Engineer: The target is L-ectoine synthase from Streptosporangiaceae, and the binder is a nanobody.

Target sequence: MIFRDIADILHTERDVHHEYYRSTRLLLAEDGAGVGLTDTTLNPGTKAAYGYPDRTEIAYCLSGAATAVDLETGEEHAVGPGVLWVAPPGSRFTLAVTEPTRLICVFDPPIEGTGDRRTGPVRR

Starting nanobody: QVQLQESGGGLVQAGGSLRLSCAASEHLSKFGTLGWFRQAPGKEREFVAAINSDTGDTYYADSVKGRFTISRDNAKRTQYLQMSSLKPEDTAVYYCAASKAFFYMRDPSDYDYWGQGTQVTVSS

Here is the predicted structure of the unmutated complex.
Amino acid sequence: MIFRDIADILHTERDVHHEYYRSTRLLLAEDGAGVGLTDTTLNPGTKAAYGYPDRTEIAYCLSGAATAVDLETGEEHAVGPGVLWVAPPGSRFTLAVTEPTRLICVFDPPIEGTGDRRTGPVRR
Amino acid sequence: QVQLQESGGGLVQAGGSLRLSCAASEHLSKFGTLGWFRQAPGKEREFVAAINSDTGDTYYADSVKGRFTISRDNAKRTQYLQMSSLKPEDTAVYYCAASKAFFYMRDPSDYDYWGQGTQVTVSS
């Protein structure tokens, strides 16, 4: 059984800060749960494009407000509390965020991490 | 305003190894995707490798899979291309690139920021 409190992973490597969002990585591939899961808050006033060629992302909005645009179809969808979307592999979309928007994001297959391979001194 | 600077190019014998570095003037958390491209004389600039800043997922051109590794060090604001088992066909100017989008892109026109390039020459 995996038990993890978000309070225990804040300010660790699982607490990722980006210009467009803060993402707490509650489940990664190394955890062996079969999926990745993040608790992500999108920063208001931002607009960015997203897509994962080899993953399904399921996103569920807990609070906030944003507009999602599917870049393949041009369809526009309002994002607010209780809204869910599925981005299948190879899909691309934008999120234009008007209020701080909190999402639970599930990734299949699970995400592996931040890709940061070095944190110590460079060896020569 | 965003500046990317490559280093580490040079002359190397076939079968050898080389590590390219790309220093950024901004924190890497300001970019969605980091990448490397190369251009041989008289040819189009071609995709080599990319890393998604959100997931850490890496992507490679088929011609370099298993030989090249993209990575990054957020504390140093630097991305790397480790090249191994080098072939004369790898001779090119290598460019680092960055995009605001969080999806895999092989097309150079989808990248917003570019370095000046560093020459890699592989002798037989």

Where do they meet?

Analyst: The site spans target strands and loops, mainly His17 to Tyr21, Arg25, Ala48 to Arg55, Arg92 and Ile111 to Asp116. Numbering runs sequentially along each chain, not by an antibody scheme. All structures and substitution effects here are inferred from computer predictions, not measured.

Engineer: The starting nanobody is the current lead. What does Asp54→Leu + Thr55→Ser + Gly56→Tyr + Phe102→Leu do to it?

Analyst: In the CDR2 loop, Asp54 bonds to target Tyr21, Arg25 and Tyr52, Thr55 rests against target Tyr52 and Ile111, and Gly56 pairs backbones with target Gly113. In CDR3, Phe102 nestles among target His18, Tyr20, Tyr21, Ala48 and Tyr50. Predicted affinity falls sharply. No reliable pose emerges, and the four effects cannot be separated.

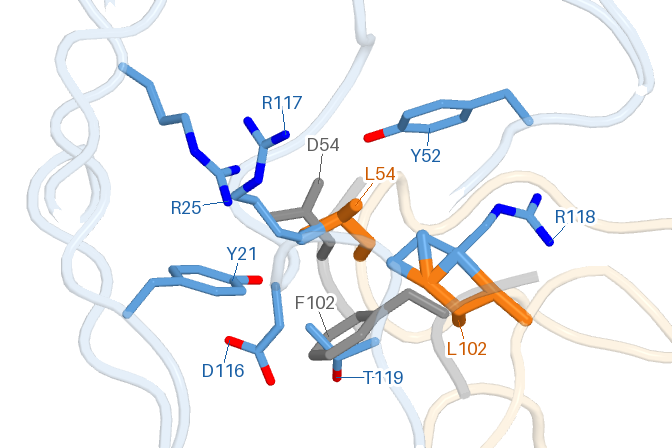
Binder Phe102→Leu + Asp54→Leu with target Tyr21, Arg25 and Tyr52; old side chains are gray, new ones orange and target residues blue. In every panel, a dashed line is a polar contact in that particular model; the description keeps to bonds found in a majority of the models.

Engineer: And Ser53→Gly + Gly56→Ala + Asp57→Lys + Phe103→Lys?

Analyst: Ser53 grazes target Thr114, Gly56 bonds to target Gly113, Asp57 forms a salt bridge with target Arg55, and Phe103 covers target Ala49 to Gly51 and Arg92. This candidate is far less likely to bind, by the model. Its placement is uncertain, but both lysines may be repelled by those arginines.

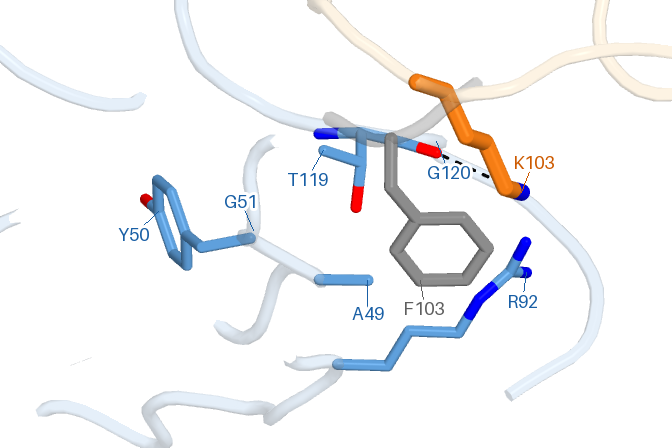
Binder Phe103→Lys with target Ala49, Tyr50, Gly51 and Arg92.

Engineer: What about Asp57→Arg alone, at the partner of target Arg55?

Analyst: Predicted affinity drops steeply, with no dependable pose. Reversing the charge probably turns an attraction into repulsion between two arginines.

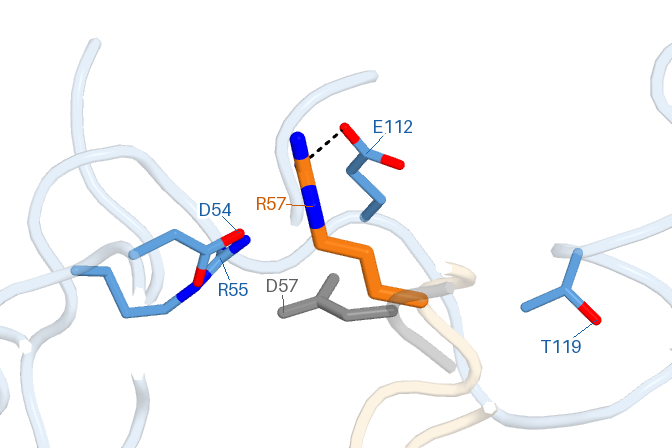
Binder Asp57→Arg with target Asp54, Arg55 and Glu112.

Engineer: How does Ser29→Gln + Gly56→Asn + Asp57→Tyr + Lys100→Phe fare?

Analyst: Ser29 in CDR1 hydrogen-bonds to target His18 and Glu19, Gly56 and Asp57 hold target Gly113 and Arg55, and Lys100 in CDR3 brushes target Tyr20. The model makes binding much less likely and cannot place the nanobody firmly. Losing the salt bridge may contribute, though nothing here isolates it.

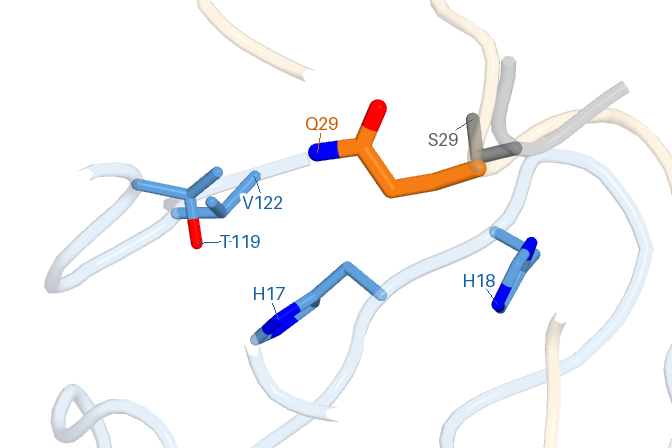
Binder Ser29→Gln with target His17 and His18.

Engineer: What happens with Phe102→Met?

Analyst: The original ring sits among the target's histidine and tyrosines, while its backbone bonds to target Ala49 and Gly51. Predicted affinity falls a long way. The new contacts are unresolved, but flexible methionine, though hydrophobic, plausibly cannot replace a flat ring among aromatic neighbours.

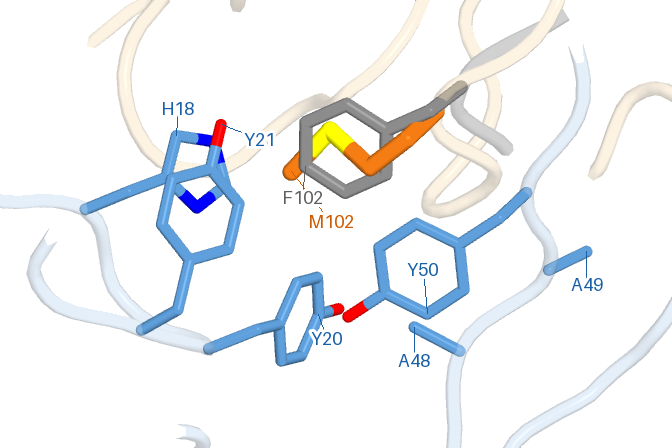
Binder Phe102→Met with target His18, Tyr20, Tyr21 and Tyr50.

Engineer: And Ser29→Asp + Lys30→Asp + Thr55→Val + Tyr104→Phe?

Analyst: Ser29 and Lys30 both engage target Glu19, the lysine through a salt bridge. Thr55 touches target Tyr52 and Ile111, and Tyr104 meets target Pro53 and Arg92. Binding becomes far less likely in the model, with no trustworthy pose. Two new acids beside target Glu19 could be responsible.

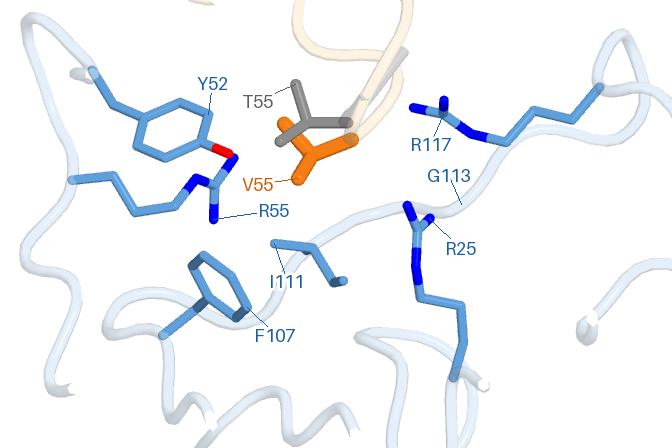
Binder Thr55→Val with target Arg25, Tyr52 and Ile111.

Engineer: What does Tyr59→Leu do?

Analyst: Tyr59 in CDR2 leans on target Pro53. Predicted affinity falls, though less severely than for the earlier candidates. Leucine's contacts are uncertain. Aromatic rings often stack well on proline, and a shorter, branched side chain may lose that fit.

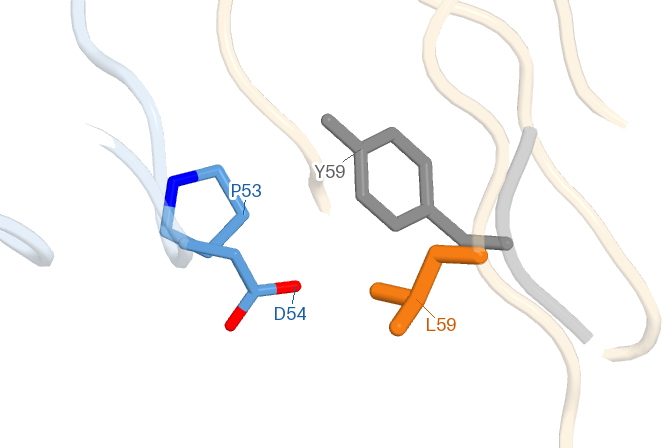
Binder Tyr59→Leu with target Pro53 and Asp54.

Engineer: How about Thr55→Val + Phe102→Gly + Tyr104→Trp + Ser109→Glu?

Analyst: Thr55 lies against target Tyr52 and Ile111, Phe102 in the aromatic cluster, and Tyr104 against target Pro53. Ser109 has no consistent partner. There is a large fall in predicted affinity, and the pose is unsettled. Removing the whole Phe102 side chain is a likely contributor.

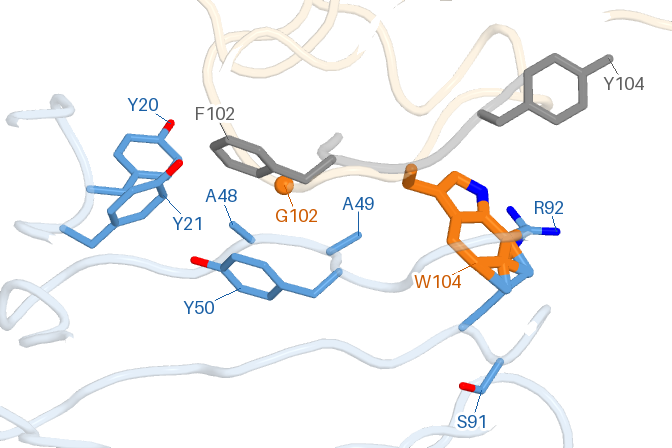
Binder Phe102→Gly + Tyr104→Trp with target Tyr20, Tyr21, Tyr50 and Arg92.

Engineer: And Phe102→Trp alone, in that same aromatic cluster?

Analyst: By the model, it is much less likely to bind, and no clear pose forms. Tryptophan's larger ring system may not fit. Together with the methionine result, this suggests that shape matters beyond being hydrophobic or aromatic.

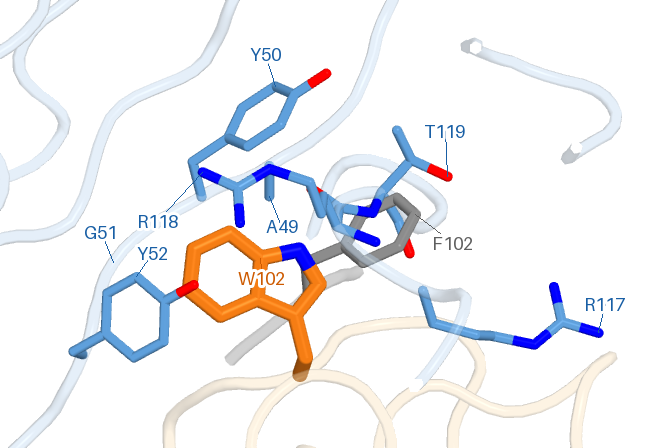
Binder Phe102→Trp with target Ala49, Tyr50, Gly51 and Tyr52.

Engineer: What comes of Phe31→Tyr + Lys100→Tyr + Ala101→Lys + Phe102→Met?

Analyst: Phe31 has a backbone hydrogen bond to target His18. Lys100 and Ala101 lightly touch target Tyr20 and Ala49, just ahead of Phe102 in the cluster. Predicted affinity plunges, leaving no reliable contacts to read. Phe102→Met does similar harm alone, so the other three are hard to judge.

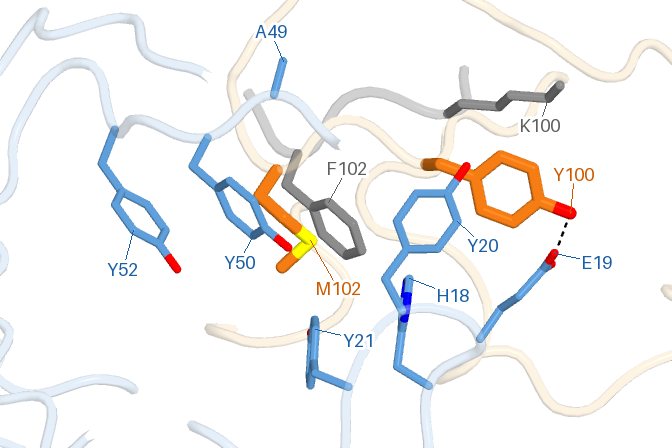
Binder Phe102→Met + Lys100→Tyr with target His18, Tyr20, Tyr21 and Tyr50.

Engineer: And Gly32→Ala + Ile51→Glu + Asp54→Glu + Phe103→Val?

Analyst: Gly32 skims target His18, Ile51 has no regular contact, Asp54 bridges to target Arg25, and Phe103 lies along target Ala49 to Gly51. The model finds binding far less likely and the placement doubtful. Glutamate keeps Asp54's charge but may overreach its partners, one of several possible causes. The starting nanobody is still the current lead.

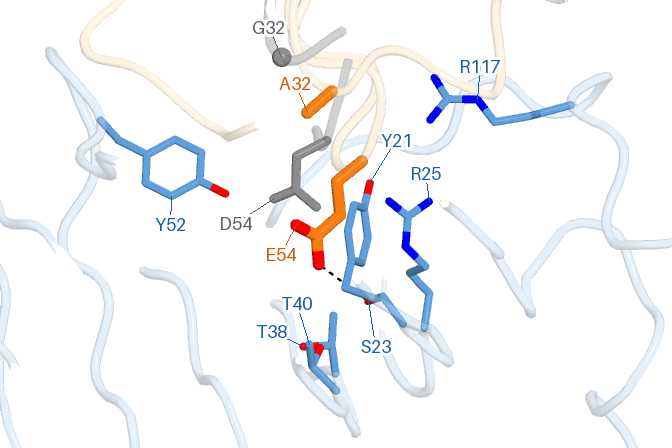
Binder Asp54→Glu + Gly32→Ala with target Tyr21, Arg25 and Tyr52.

Engineer: What about Phe103→Met?

Analyst: Phe103 contacts target Ala49, Tyr50, Gly51 and Arg92. Predicted affinity rises, and this candidate becomes the current lead. Methionine touches the same residues, so the contacts alone don't explain the gain. Its flexible chain may follow that surface more closely than a rigid ring.

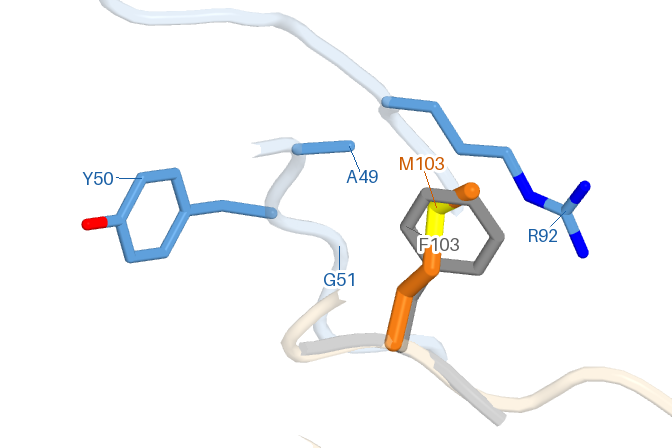
Binder Phe103→Met with target Ala49, Tyr50, Gly51 and Arg92.

Engineer: With Met103 carried forward, what does Thr55→Glu do?

Analyst: Thr55 is tucked against target Tyr52 and Ile111. Predicted affinity falls heavily, so threonine stays. No secure pose results, but a longer, charged side chain probably suits this largely nonpolar spot poorly.

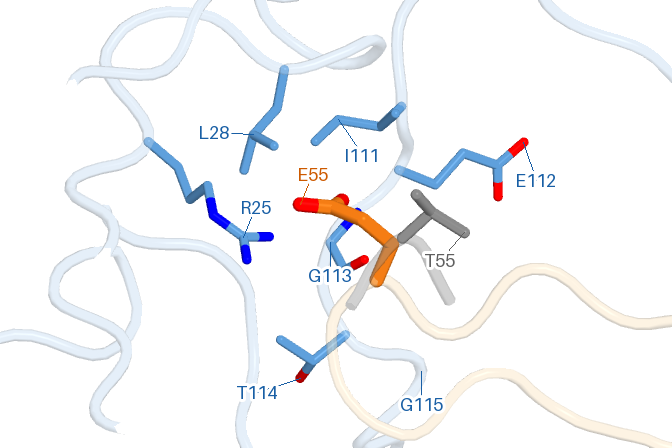
Binder Thr55→Glu, laid onto the earlier design's pose, with target Arg25, Ile111 and Glu112.

Engineer: How does Phe31→Glu + Lys100→Gln + Phe102→Leu + Tyr104→Ala compare?

Analyst: Phe31 bonds to target His18, Lys100 just reaches target Tyr20, Phe102 occupies the cluster, and Tyr104 meets target Pro53 and Arg92. The candidate is modelled as far less likely to bind than the current lead. Its pose is unclear, and losing the Phe102 ring is again a plausible cause.

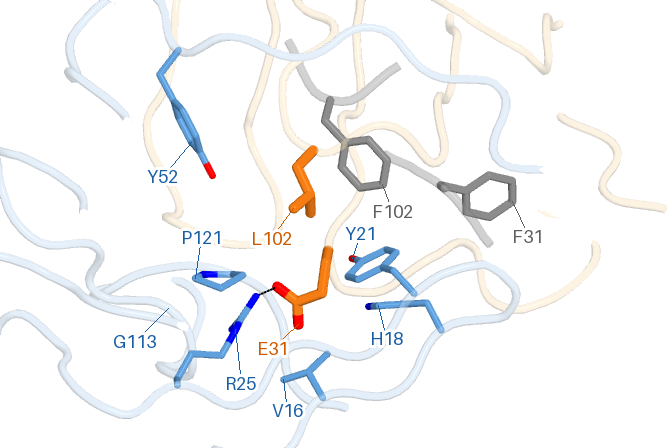
Binder Phe102→Leu + Phe31→Glu with target His18, Tyr21 and Tyr52.

Engineer: And Lys30→Arg + Ile51→Leu + Ser53→Leu + Tyr104→Leu?

Analyst: In the current lead, Lys30 pairs with target Glu19, Ile51 now touches target Gly115, and Ser53 grazes target Thr114. Tyr104 rests on target Pro53, with a backbone hydrogen bond to target Arg92. Predicted affinity rises, and all four substitutions join the current lead.

Arg30 keeps the salt bridge and adds packing against target Glu19. Leu51 has no lasting contact, Leu53 brushes target Tyr21, and Leu104 keeps target Pro53 but loses the hydrogen bond. Arginine's broader contact may help, but no single substitution can take the credit.

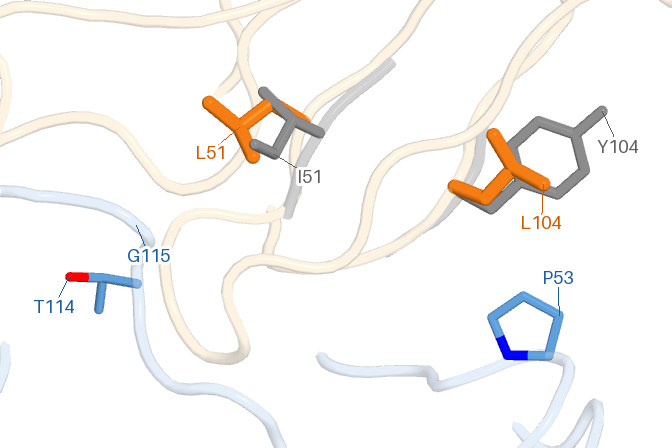
Binder Tyr104→Leu + Ile51→Leu with target Pro53, Thr114 and Gly115.

Engineer: What does Met103→Phe do in this background?

Analyst: Met103 lies against target Ala49, Tyr50, Gly51 and Arg92. Restoring the ring lowers predicted affinity, so methionine stays. Phenylalanine has the same partners, but binder Lys100 loses its packing against target Tyr20, framework Arg72 gains contact with target Gly115, and framework Asp73 comes near the like-charged target Asp116. The ring may seat the whole nanobody a little differently.

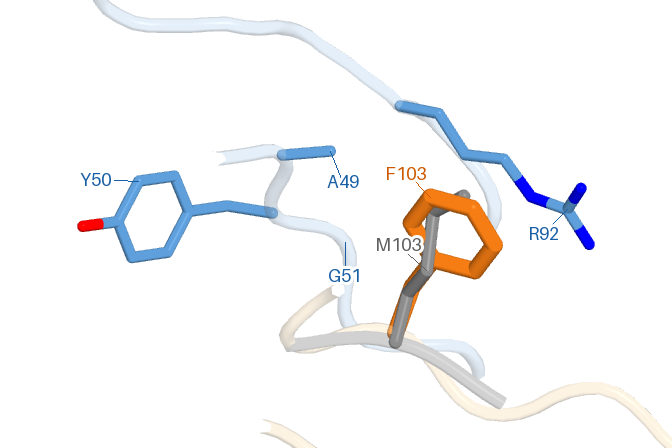
Binder Met103→Phe with target Ala49, Tyr50, Gly51 and Arg92.

Engineer: Which design is best overall?

Analyst: The one carrying Lys30→Arg + Ile51→Leu + Ser53→Leu + Phe103→Met + Tyr104→Leu. Its predicted affinity is far above the starting nanobody's, and its interface is modelled with confidence.

Final sequence: QVQLQESGGGLVQAGGSLRLSCAASEHLSRFGTLGWFRQAPGKEREFVAALNLDTGDTYYADSVKGRFTISRDNAKRTQYLQMSSLKPEDTAVYYCAASKAFMLMRDPSDYDYWGQGTQVTVSS

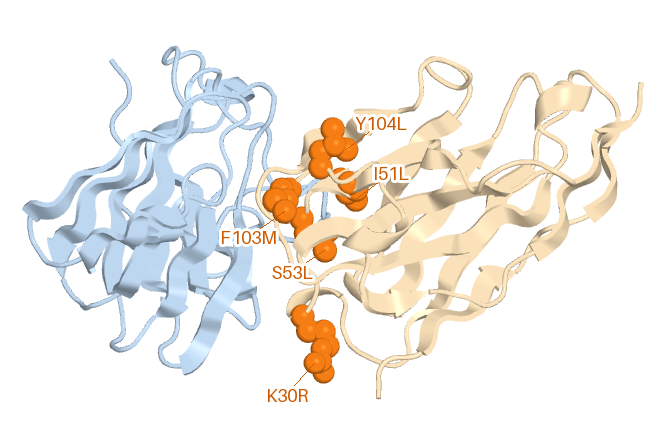
The whole final complex, with the target pale blue, the binder pale orange and side chains that differ from the start as orange spheres.

Engineer: So what does this target want from a binder?

Analyst: In CDR3, the predictions favor phenylalanine at 102, its ring among the target's aromatic residues and its backbone bonded to target Ala49 and Gly51. Next door at 103, they prefer methionine to phenylalanine in both backgrounds. Leucine at 104 can cover target Pro53, at least alongside its companion substitutions.

In CDR2, they favor acidic Asp57 facing target Arg55, compact Thr55 against target Tyr52 and Ile111, and aromatic Tyr59 on target Pro53. Binder Asp54 and Gly56 also keep their polar bonds, though they change only in groups, so the case for them is less direct.

In CDR1, the favored design has a positive side chain at 30 for target Glu19, with backbone bonds from Ser29 and Phe31 to target His18. Framework Arg72 and Asn74 add hydrogen bonds to target Thr114 and Asp116, though their importance is untested.

The predictions argue against a positive charge at binder position 57, glutamate at 55, leucine at 59, and replacing Phe102, even with methionine or tryptophan.